# Changing a minibinder against a Blastocystis glutaredoxin domain

The target is a glutaredoxin domain-containing protein from Blastocystis, possibly just one domain of it.

Target sequence: MDYCILLTSNLDSRYLNNVNMLKTYFENRGIPYDEIDGAESKNRKLRDILMKVAVDNGGKAEYPSLFIMRSNRNIQFVGNWHRIQMILDNDCISPEDLKKMPEVYTFGRYFRDIL

The starting binder is a 76-residue miniprotein.

Starting binder: MKLKKKGGKAKFFLVYINILEDGKVTEESRELLEDQFTEEERELVLKAVELYQKGEFDKVMDAYEWFEEKKEELNQ

Predicted structure:
């Protein structure tokens, strides 16, 4: 089953409310996720692995970062905060309008097989 | 009642998949095991890898559920 990984930092409050909103969104939609605190010293190597995935795929080594662990063991980088925000905003678009916009990213399109 | 720590599933998968992609425990995966897991938990992670390689699990999630069940048994 596909599974979100949210890389955050308890020392970085810039997006705290936005991250909490994202978690609530995932919980309300039944999207499974887990959180890794990158400020925790024992998580340093896990953080570095995830940040390298982000940088290698067009992102930045920033908090928060969102990834999907796919069932085929592939780690997909979704985005840093600004891209996450754009995807959340796109989820407000009606299904009818989305049919006209096949290139638009939404969480519904990232998780169309989550059932 | 025992509260589940956040990040446990993600930590398991990142370490477990790192070992599976290499086909063996490397210095990097050993360091990850030491950072994230107790000695007893590390043995369970390595056993889960072995069972997966033998075809005992269809999916990585099954390995995580097995790991959590065995970990709970150790704490009784």
């Amino acid at each position: 089953m596909d599974y979100c990984i949210l890389l955050t930092s308890n020392l970085d409050s810039r997006y705290l409310n936005n991250v909490n909103m994202l978690k609530t969104y995932f919980e309300n939609r039944g999207i499974p996720y887990d959180e890794i605190d990158g400020a925790e010293s024992k998580n340093r190597k896990l953080r570095d692995i995830l940040m390298k995935v982000a940088v290698d795929n067009g992102g930045k080594a920033e908090y928060p970062s969102l990834f999907i662990m796919r069932s085929n063991r592939n780690i997909q980088f979704v985005g840093n905060w600004h891209r996450i925000q754009m995807i959340l905003d796109n989820d407000c678009i009606s299904p009818e309008d989305l049919k006209k916009m096949p290139e638009v990213y939404t969480f519904g399109r990232y998780f169309r097989d989550i059932l | 009642m025992k509260l589940k720590k956040k990040g446990g599933k993600a930590k398991f998968f990142l370490v477990y998949i790192n070992i599976l992609e290499d086909g063996k425990v490397t210095e990097e995966s050993r360091e990850l095991l030491e950072d994230q897991f107790t000695e007893e938990e590390r043995e369970l992670v390595l056993k889960a890898v072995e069972l997966y390689q033998k075809g005992e699990f269809d999916k990585v999630m099954d390995a995580y559920e097995w790991f959590e069940e065995k970990k709970e048994e150790l704490n009784q």

The site spans a target helix bearing Lys42, Lys45, Leu46, Ile49 and Leu50, and strands bearing Tyr3, Ile5, Asp34, Glu35, Ile36, Met69 and Arg73.

All structures and outcomes here are computed, and none is measured. Each trial modifies the template, meaning the best design so far, and changes are kept only if they improve on it.

## Trial 1: K11L

Versus the template, the K11L variant is predicted to be a far weaker binder. Lys11, in the binder's first helix, lies against target Leu46 and near the like-charged Lys42. Leucine looks a natural fit, yet no reliable complex emerges, which these contacts do not explain.

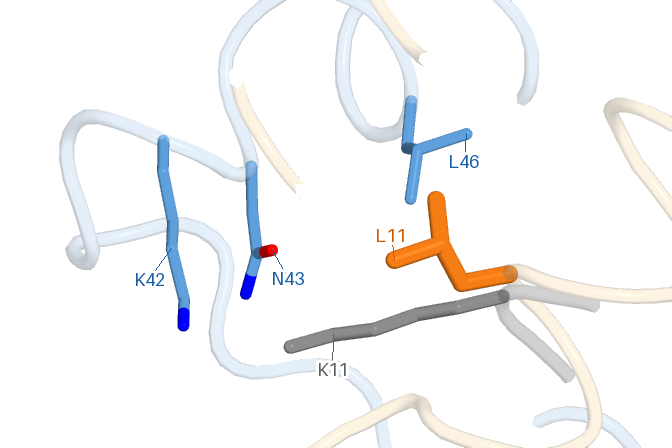
K11L overlaid on the earlier pose near target Lys42, Asn43 and Leu46, with the old side chain gray, the new one orange and target residues blue. In every panel, a dashed line is a polar contact in that particular model; the text goes by what most predictions agree on, which may be fewer bonds.

## Trial 2: L20E

Judged against the template, the L20E variant's modelled hold on the target is much looser. Leu20, in the first helix, only grazes target Arg73. Glutamate could in principle pair with arginine, but the binder's placement becomes uncertain.

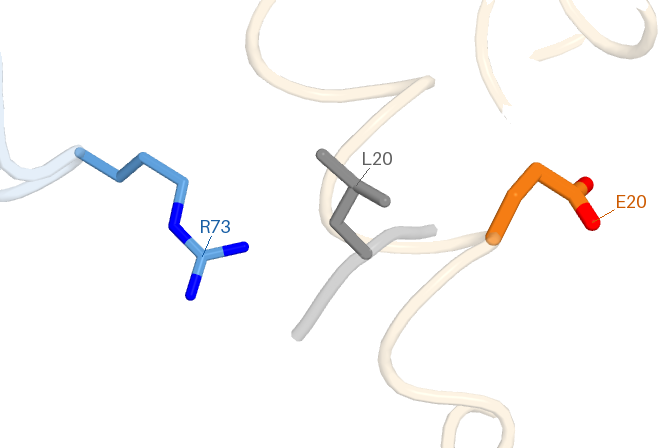
L20E overlaid on the earlier pose beside target Arg73.

## Trial 3: Q36I

Following Q36I, the complex shows severely impaired predicted binding. Gln36, in the binder's second helix, hydrogen-bonds to the backbone of target Lys42 and rests on Leu46. Isoleucine's side chain cannot make that bond, which may be why no dependable pose remains.

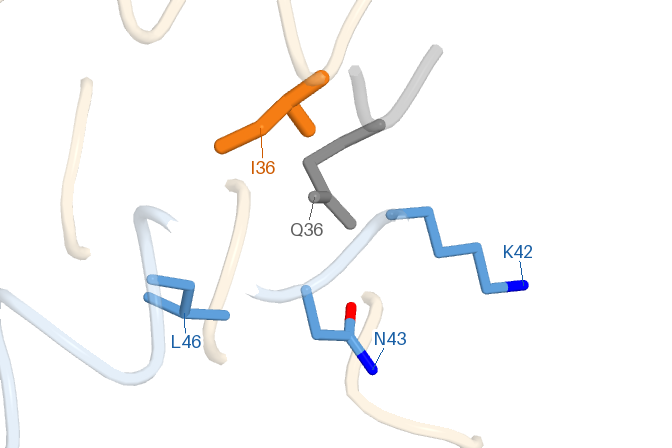
Q36I with target Lys42, Asn43 and Leu46.

## Trial 4: L20A

With L20A, the binder's computed affinity falls sharply. Losing a faint touch on target Arg73 hardly explains why the binder no longer docks convincingly. Since glutamate also fares badly, Leu20 may support the binder's own fold.

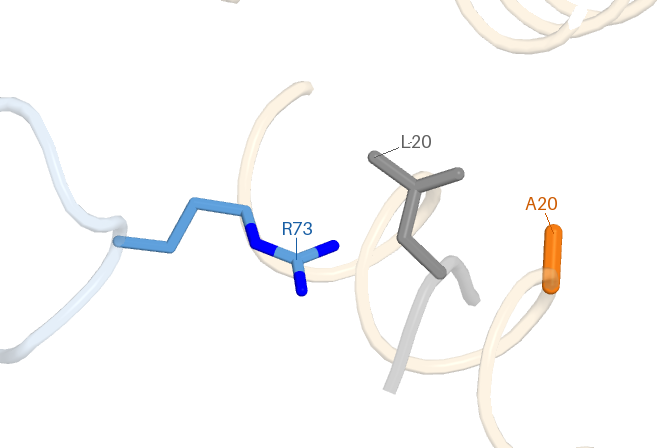
L20A overlaid on the earlier pose beside target Arg73.

## Trial 5: L14M

Our model suggests that L14M greatly hinders recognition of the target. Leu14, in the first helix, nestles against target Leu46 and Leu50. Methionine is also hydrophobic but gives no trustworthy pose, perhaps because it is too long and flexible for this patch.

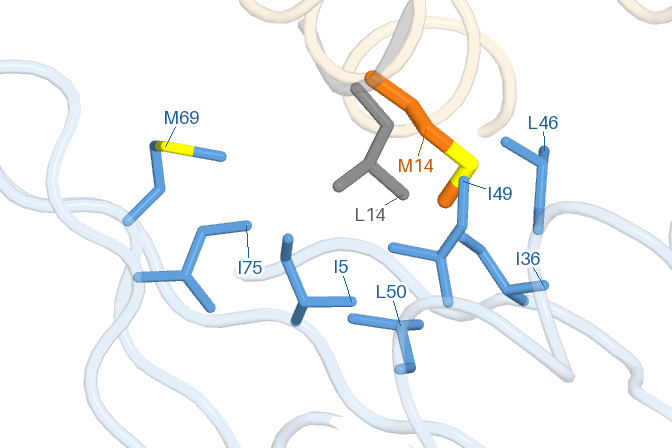
L14M overlaid on the earlier pose near target Leu46, Ile49 and Leu50.

## Trial 6: K59E

The K59E variant is predicted to be a stronger binder than the template. Lys59, in a binder loop, has no lasting target contact, whereas Glu59 brushes target Met1 and Ser71. A negative charge may suit this surface, with Arg70 and Arg73 close by. K59E joins the template.

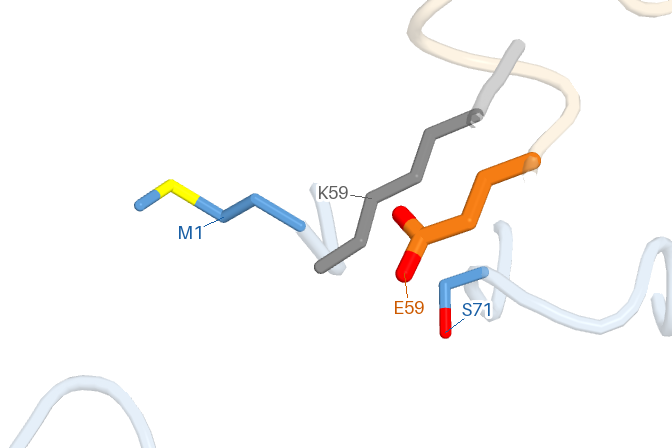
K59E with target Met1 and Ser71.

## Trial 7: Q36H

The Q36H variant's predicted hold is looser than the template's. Histidine preserves the hydrogen bond to the target's Lys42 backbone and the Leu46 contact, and adds packing against Lys42. These contacts do not account for the decline.

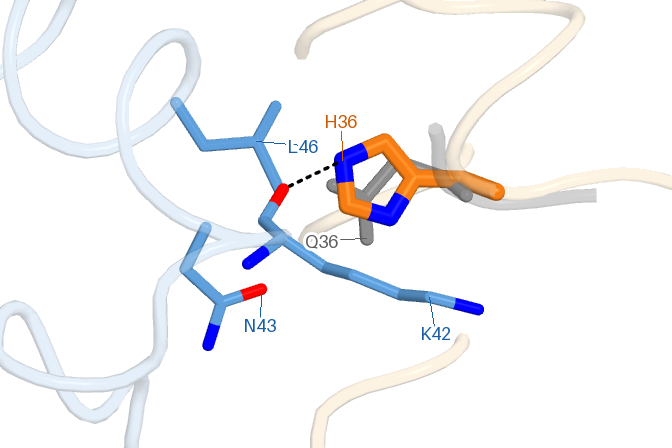
Q36H with target Lys42, Asn43 and Leu46.

## Trial 8: L14I/Q36H

Following L14I/Q36H, modelled binding is impaired. Binder Ile14 reaches target Ile49 as well as Leu46 and Leu50, and His36 also meets Asn43, but binder Leu32 loses Ile49. Q36H is unfavorable by itself, so isoleucine's effect is unclear.

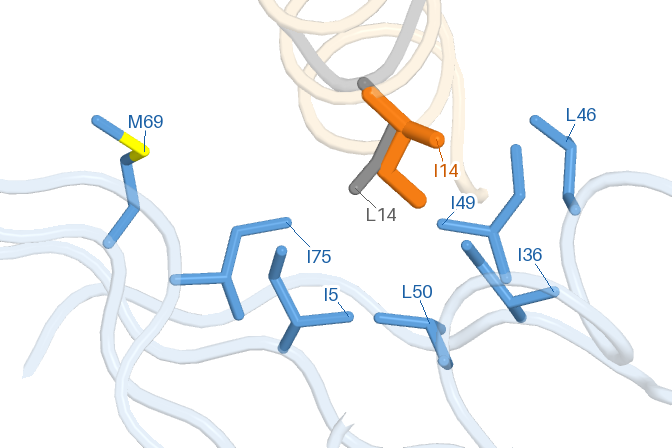
L14I with target Leu46, Ile49 and Leu50.

## Trial 9: F13H/E31D/Q36H

With F13H/E31D/Q36H, predicted affinity rises. In the binder's first helix, Phe13 lies against target Tyr3 and Met69; His13 gives up Met69 but hydrogen-bonds to Tyr3. In the second, the shorter Asp31 keeps the salt bridge to target Lys45, while His36 bonds to Lys42 and touches Asn43 and Leu46.

Elsewhere, binder Lys6 and Met61 gain packing on target Glu35 and Ser71 respectively, and Leu32 loses target Ile49. Since Q36H alone is unfavorable, the benefit probably comes from the other changes or the combination. All three are carried forward.

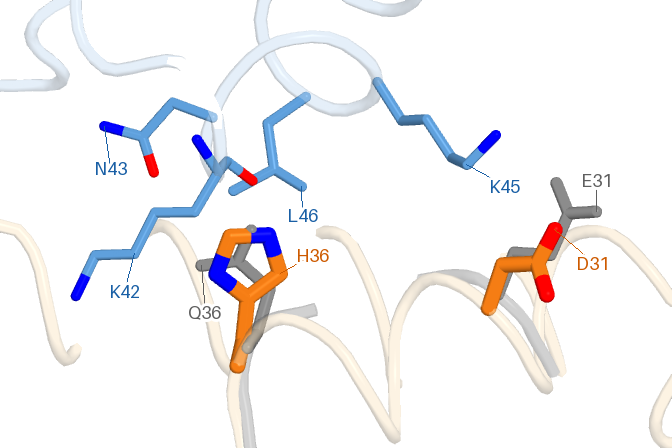
Q36H and E31D with target Lys42, Asn43, Lys45 and Leu46.

## Trial 10: L14G

Our model suggests that L14G strongly hinders recognition. Glycine removes the side chain covering target Leu46 and Leu50 and tends to destabilize helices. Either effect could explain the lack of a credible pose.

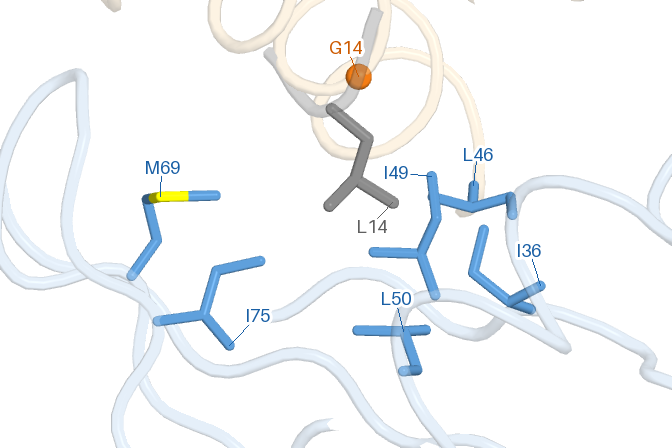
L14G with target Leu46, Ile49 and Leu50.

## Trial 11: A10E

Versus the template, A10E is expected to give a far weaker binder. Ala10, in the first helix, fits against target Ile5, Asp34 and Ile36, and its backbone bonds to Asp34. Glutamate yields no reliable complex, probably because it crowds this spot and brings like charges together.

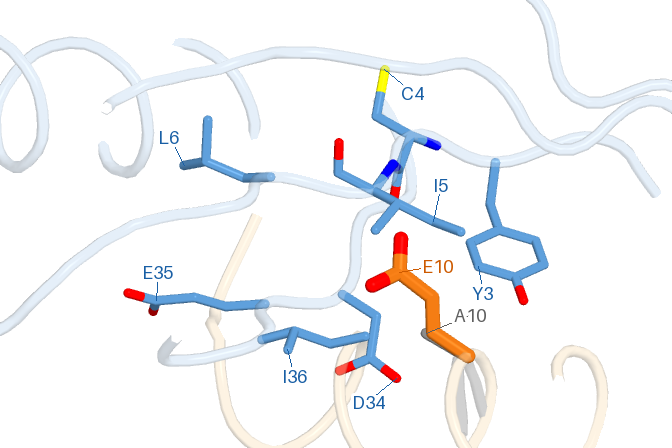
A10E overlaid on the earlier pose near target Ile5, Asp34 and Ile36.

## Trial 12: K11L/H13K/E65K

The K11L/H13K/E65K variant's computed hold is far looser than the template's, with no settled pose. H13K removes the ring that bonds to target Tyr3, while Glu65, in the binder's fourth helix, has no persistent target contact to lose. K11L is already damaging alone, so the other changes cannot be judged.

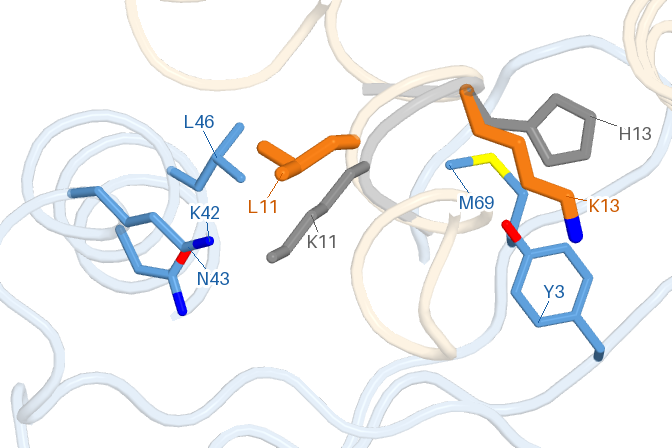
H13K and K11L overlaid on the earlier pose near target Tyr3, Lys42 and Leu46.

## Trial 13: L32Q

Following L32Q, predicted binding is impaired. Leu32, in the second helix, leans on target Lys45 and Leu46. Glutamine only skims these and Ile49, and binder Asp31 stops packing against Lys45. A polar amide seems a poor cover for this hydrophobic surface.

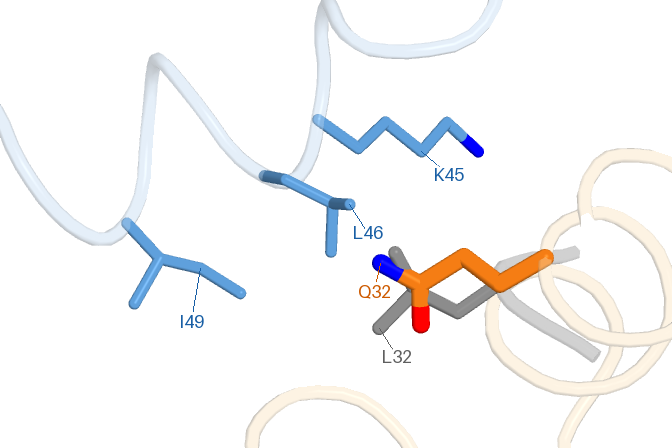
L32Q with target Lys45, Leu46 and Ile49.

## Trial 14: L20E/H36F

With L20E/H36F, computed affinity drops steeply and the pose becomes uncertain. Binder Phe36 cannot offer histidine's hydrogen bond to target Lys42, but L20E, beside target Arg73, could explain the result alone.

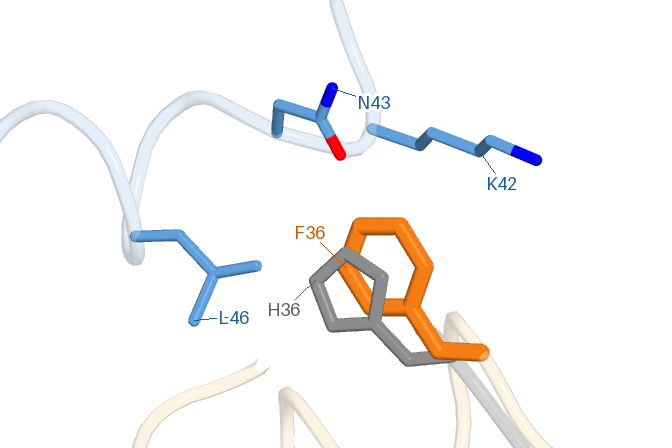
H36F overlaid on the earlier pose near target Lys42, Asn43 and Leu46.

## Trial 15: E28L

Our model suggests that E28L enhances recognition. Glu28, in the second helix, scarcely reaches target Ile49. Leucine instead settles against target Lys45, plausibly along the nonpolar stem of that side chain. E28L enters the template.

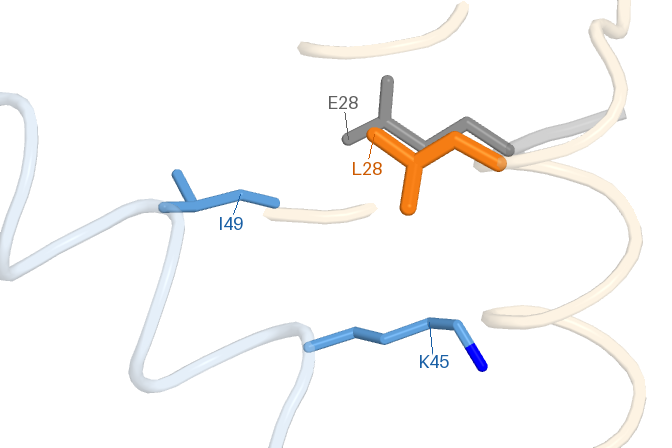
E28L with target Lys45 and Ile49.

## Trial 16: L3I/L20Y

The L3I/L20Y variant is predicted to be a much weaker binder than the template, with no convincing pose. Binder Leu3 sits in a loop without stable target contact, and Leu20 hardly meets target Arg73. Earlier losses at position 20 cast suspicion on tyrosine, though neither change is isolated.

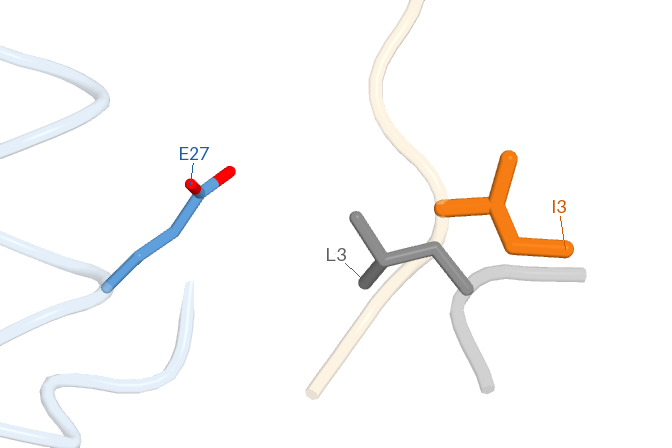
L3I with target Glu27.

## Trial 17: L3G/I17V

Judged against the template, the modelled hold of L3G/I17V is much looser. Binder Gly3 makes no lasting contact. In the first helix, Ile17 spans target Met69 and Arg73, but the smaller valine reaches only Arg73.

Binder Lys9 and Lys11 also lose hydrogen bonds to target Tyr3 and Asn43 respectively. New contacts, including a salt bridge from binder Asp35 to target Lys45, do not compensate. Uncovering Met69 may matter, but glycine could also contribute.

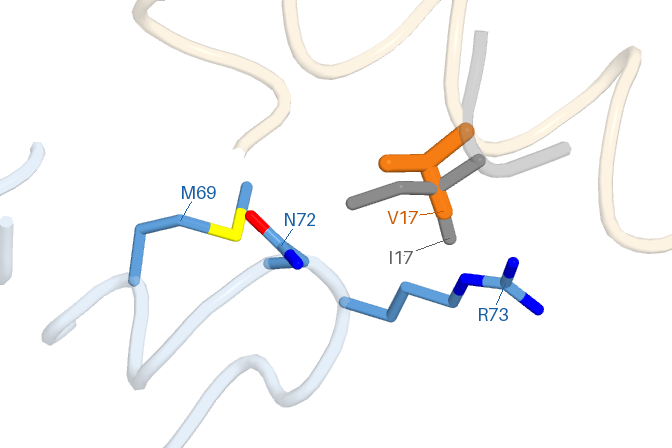
I17V with target Met69, Asn72 and Arg73.

## Trial 18: L14V/L28E

Following L14V/L28E, predicted binding improves. Binder Val14 touches target Leu46 and Ile49 rather than Leu46 and Leu50, while the restored Glu28 trades Lys45 packing for a faint touch on Ile49. Binder Leu32 regains target Ile49, and binder Ala10 and Glu59 gain hydrogen bonds with target Tyr3 and Met1 respectively, though Lys11 loses its bond to target Asn43.

This variant differs from the trial 9 design only by L14V, which points to valine as the source of the gain. Its compact shape may let the helix seat better. Both changes are kept.

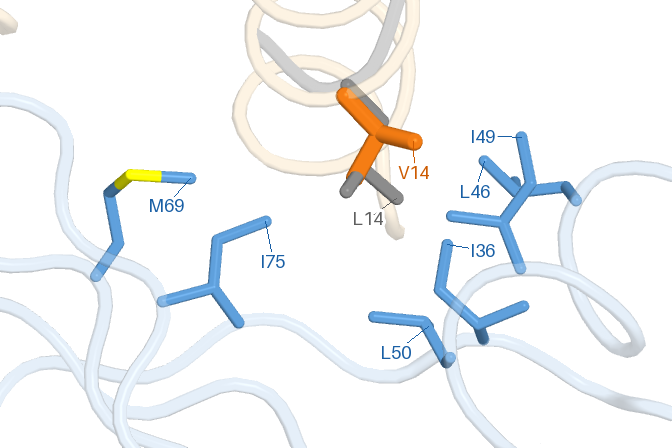
L14V with target Leu46, Ile49 and Leu50.

## Trial 19: K9E

With K9E, expected affinity falls sharply. Lys9, in the first helix, rests on target Tyr3 and makes backbone hydrogen bonds to Tyr3 and Asp34. Glutamate keeps Tyr3 but loses the Asp34 bond, and binder Glu59 loses its bond to target Met1. Repulsion from Asp34 is a plausible cause.

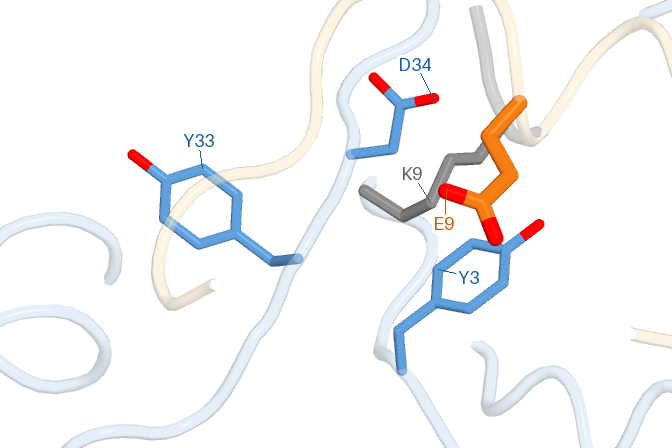
K9E with target Tyr3, Tyr33 and Asp34.

## The resulting design

The best design comes from trial 18 and carries F13H/L14V/E31D/Q36H/K59E. It is predicted to bind far better than the starting binder, through a confidently modelled interface.

Final binder: MKLKKKGGKAKFHVVYINILEDGKVTEESRDLLEDHFTEEERELVLKAVELYQKGEFDEVMDAYEWFEEKKEELNQ

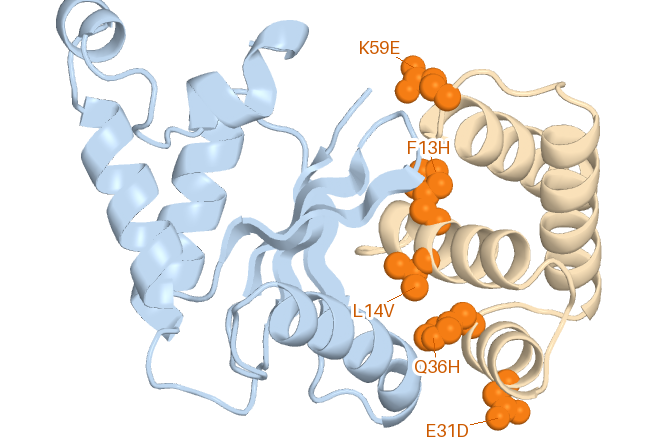
The final complex, with the target pale blue, the binder pale orange and side chains that differ from the start as orange spheres.

## What this target wants

The predictions favor a first helix anchored by backbone hydrogen bonds to target Tyr3 and Asp34, with lysine at binder position 9 and a small side chain at 10. They favor compact, branched hydrophobic residues, Val14 and Leu32, over target Leu46 and Ile49, and retain Ile17 against target Met69 and Arg73.

Around this core, the favored design pairs binder Lys6 with target Glu35 and an acid at 31 with target Lys45. Binder His13 hydrogen-bonds to target Tyr3, and a hydrogen-bonding side chain at 36 meets the target's Lys42 backbone, although both histidines are supported only in combination. Binder Glu59, Val60 and Met61 cover the target's Met1 and Ser71 region.

The predictions argue against acids at binder positions 9 and 10, glycine or methionine at 14, glutamine at 32 and isoleucine at 36. They also favor leaving Lys11 and Leu20 alone, even though their contacts make them look replaceable.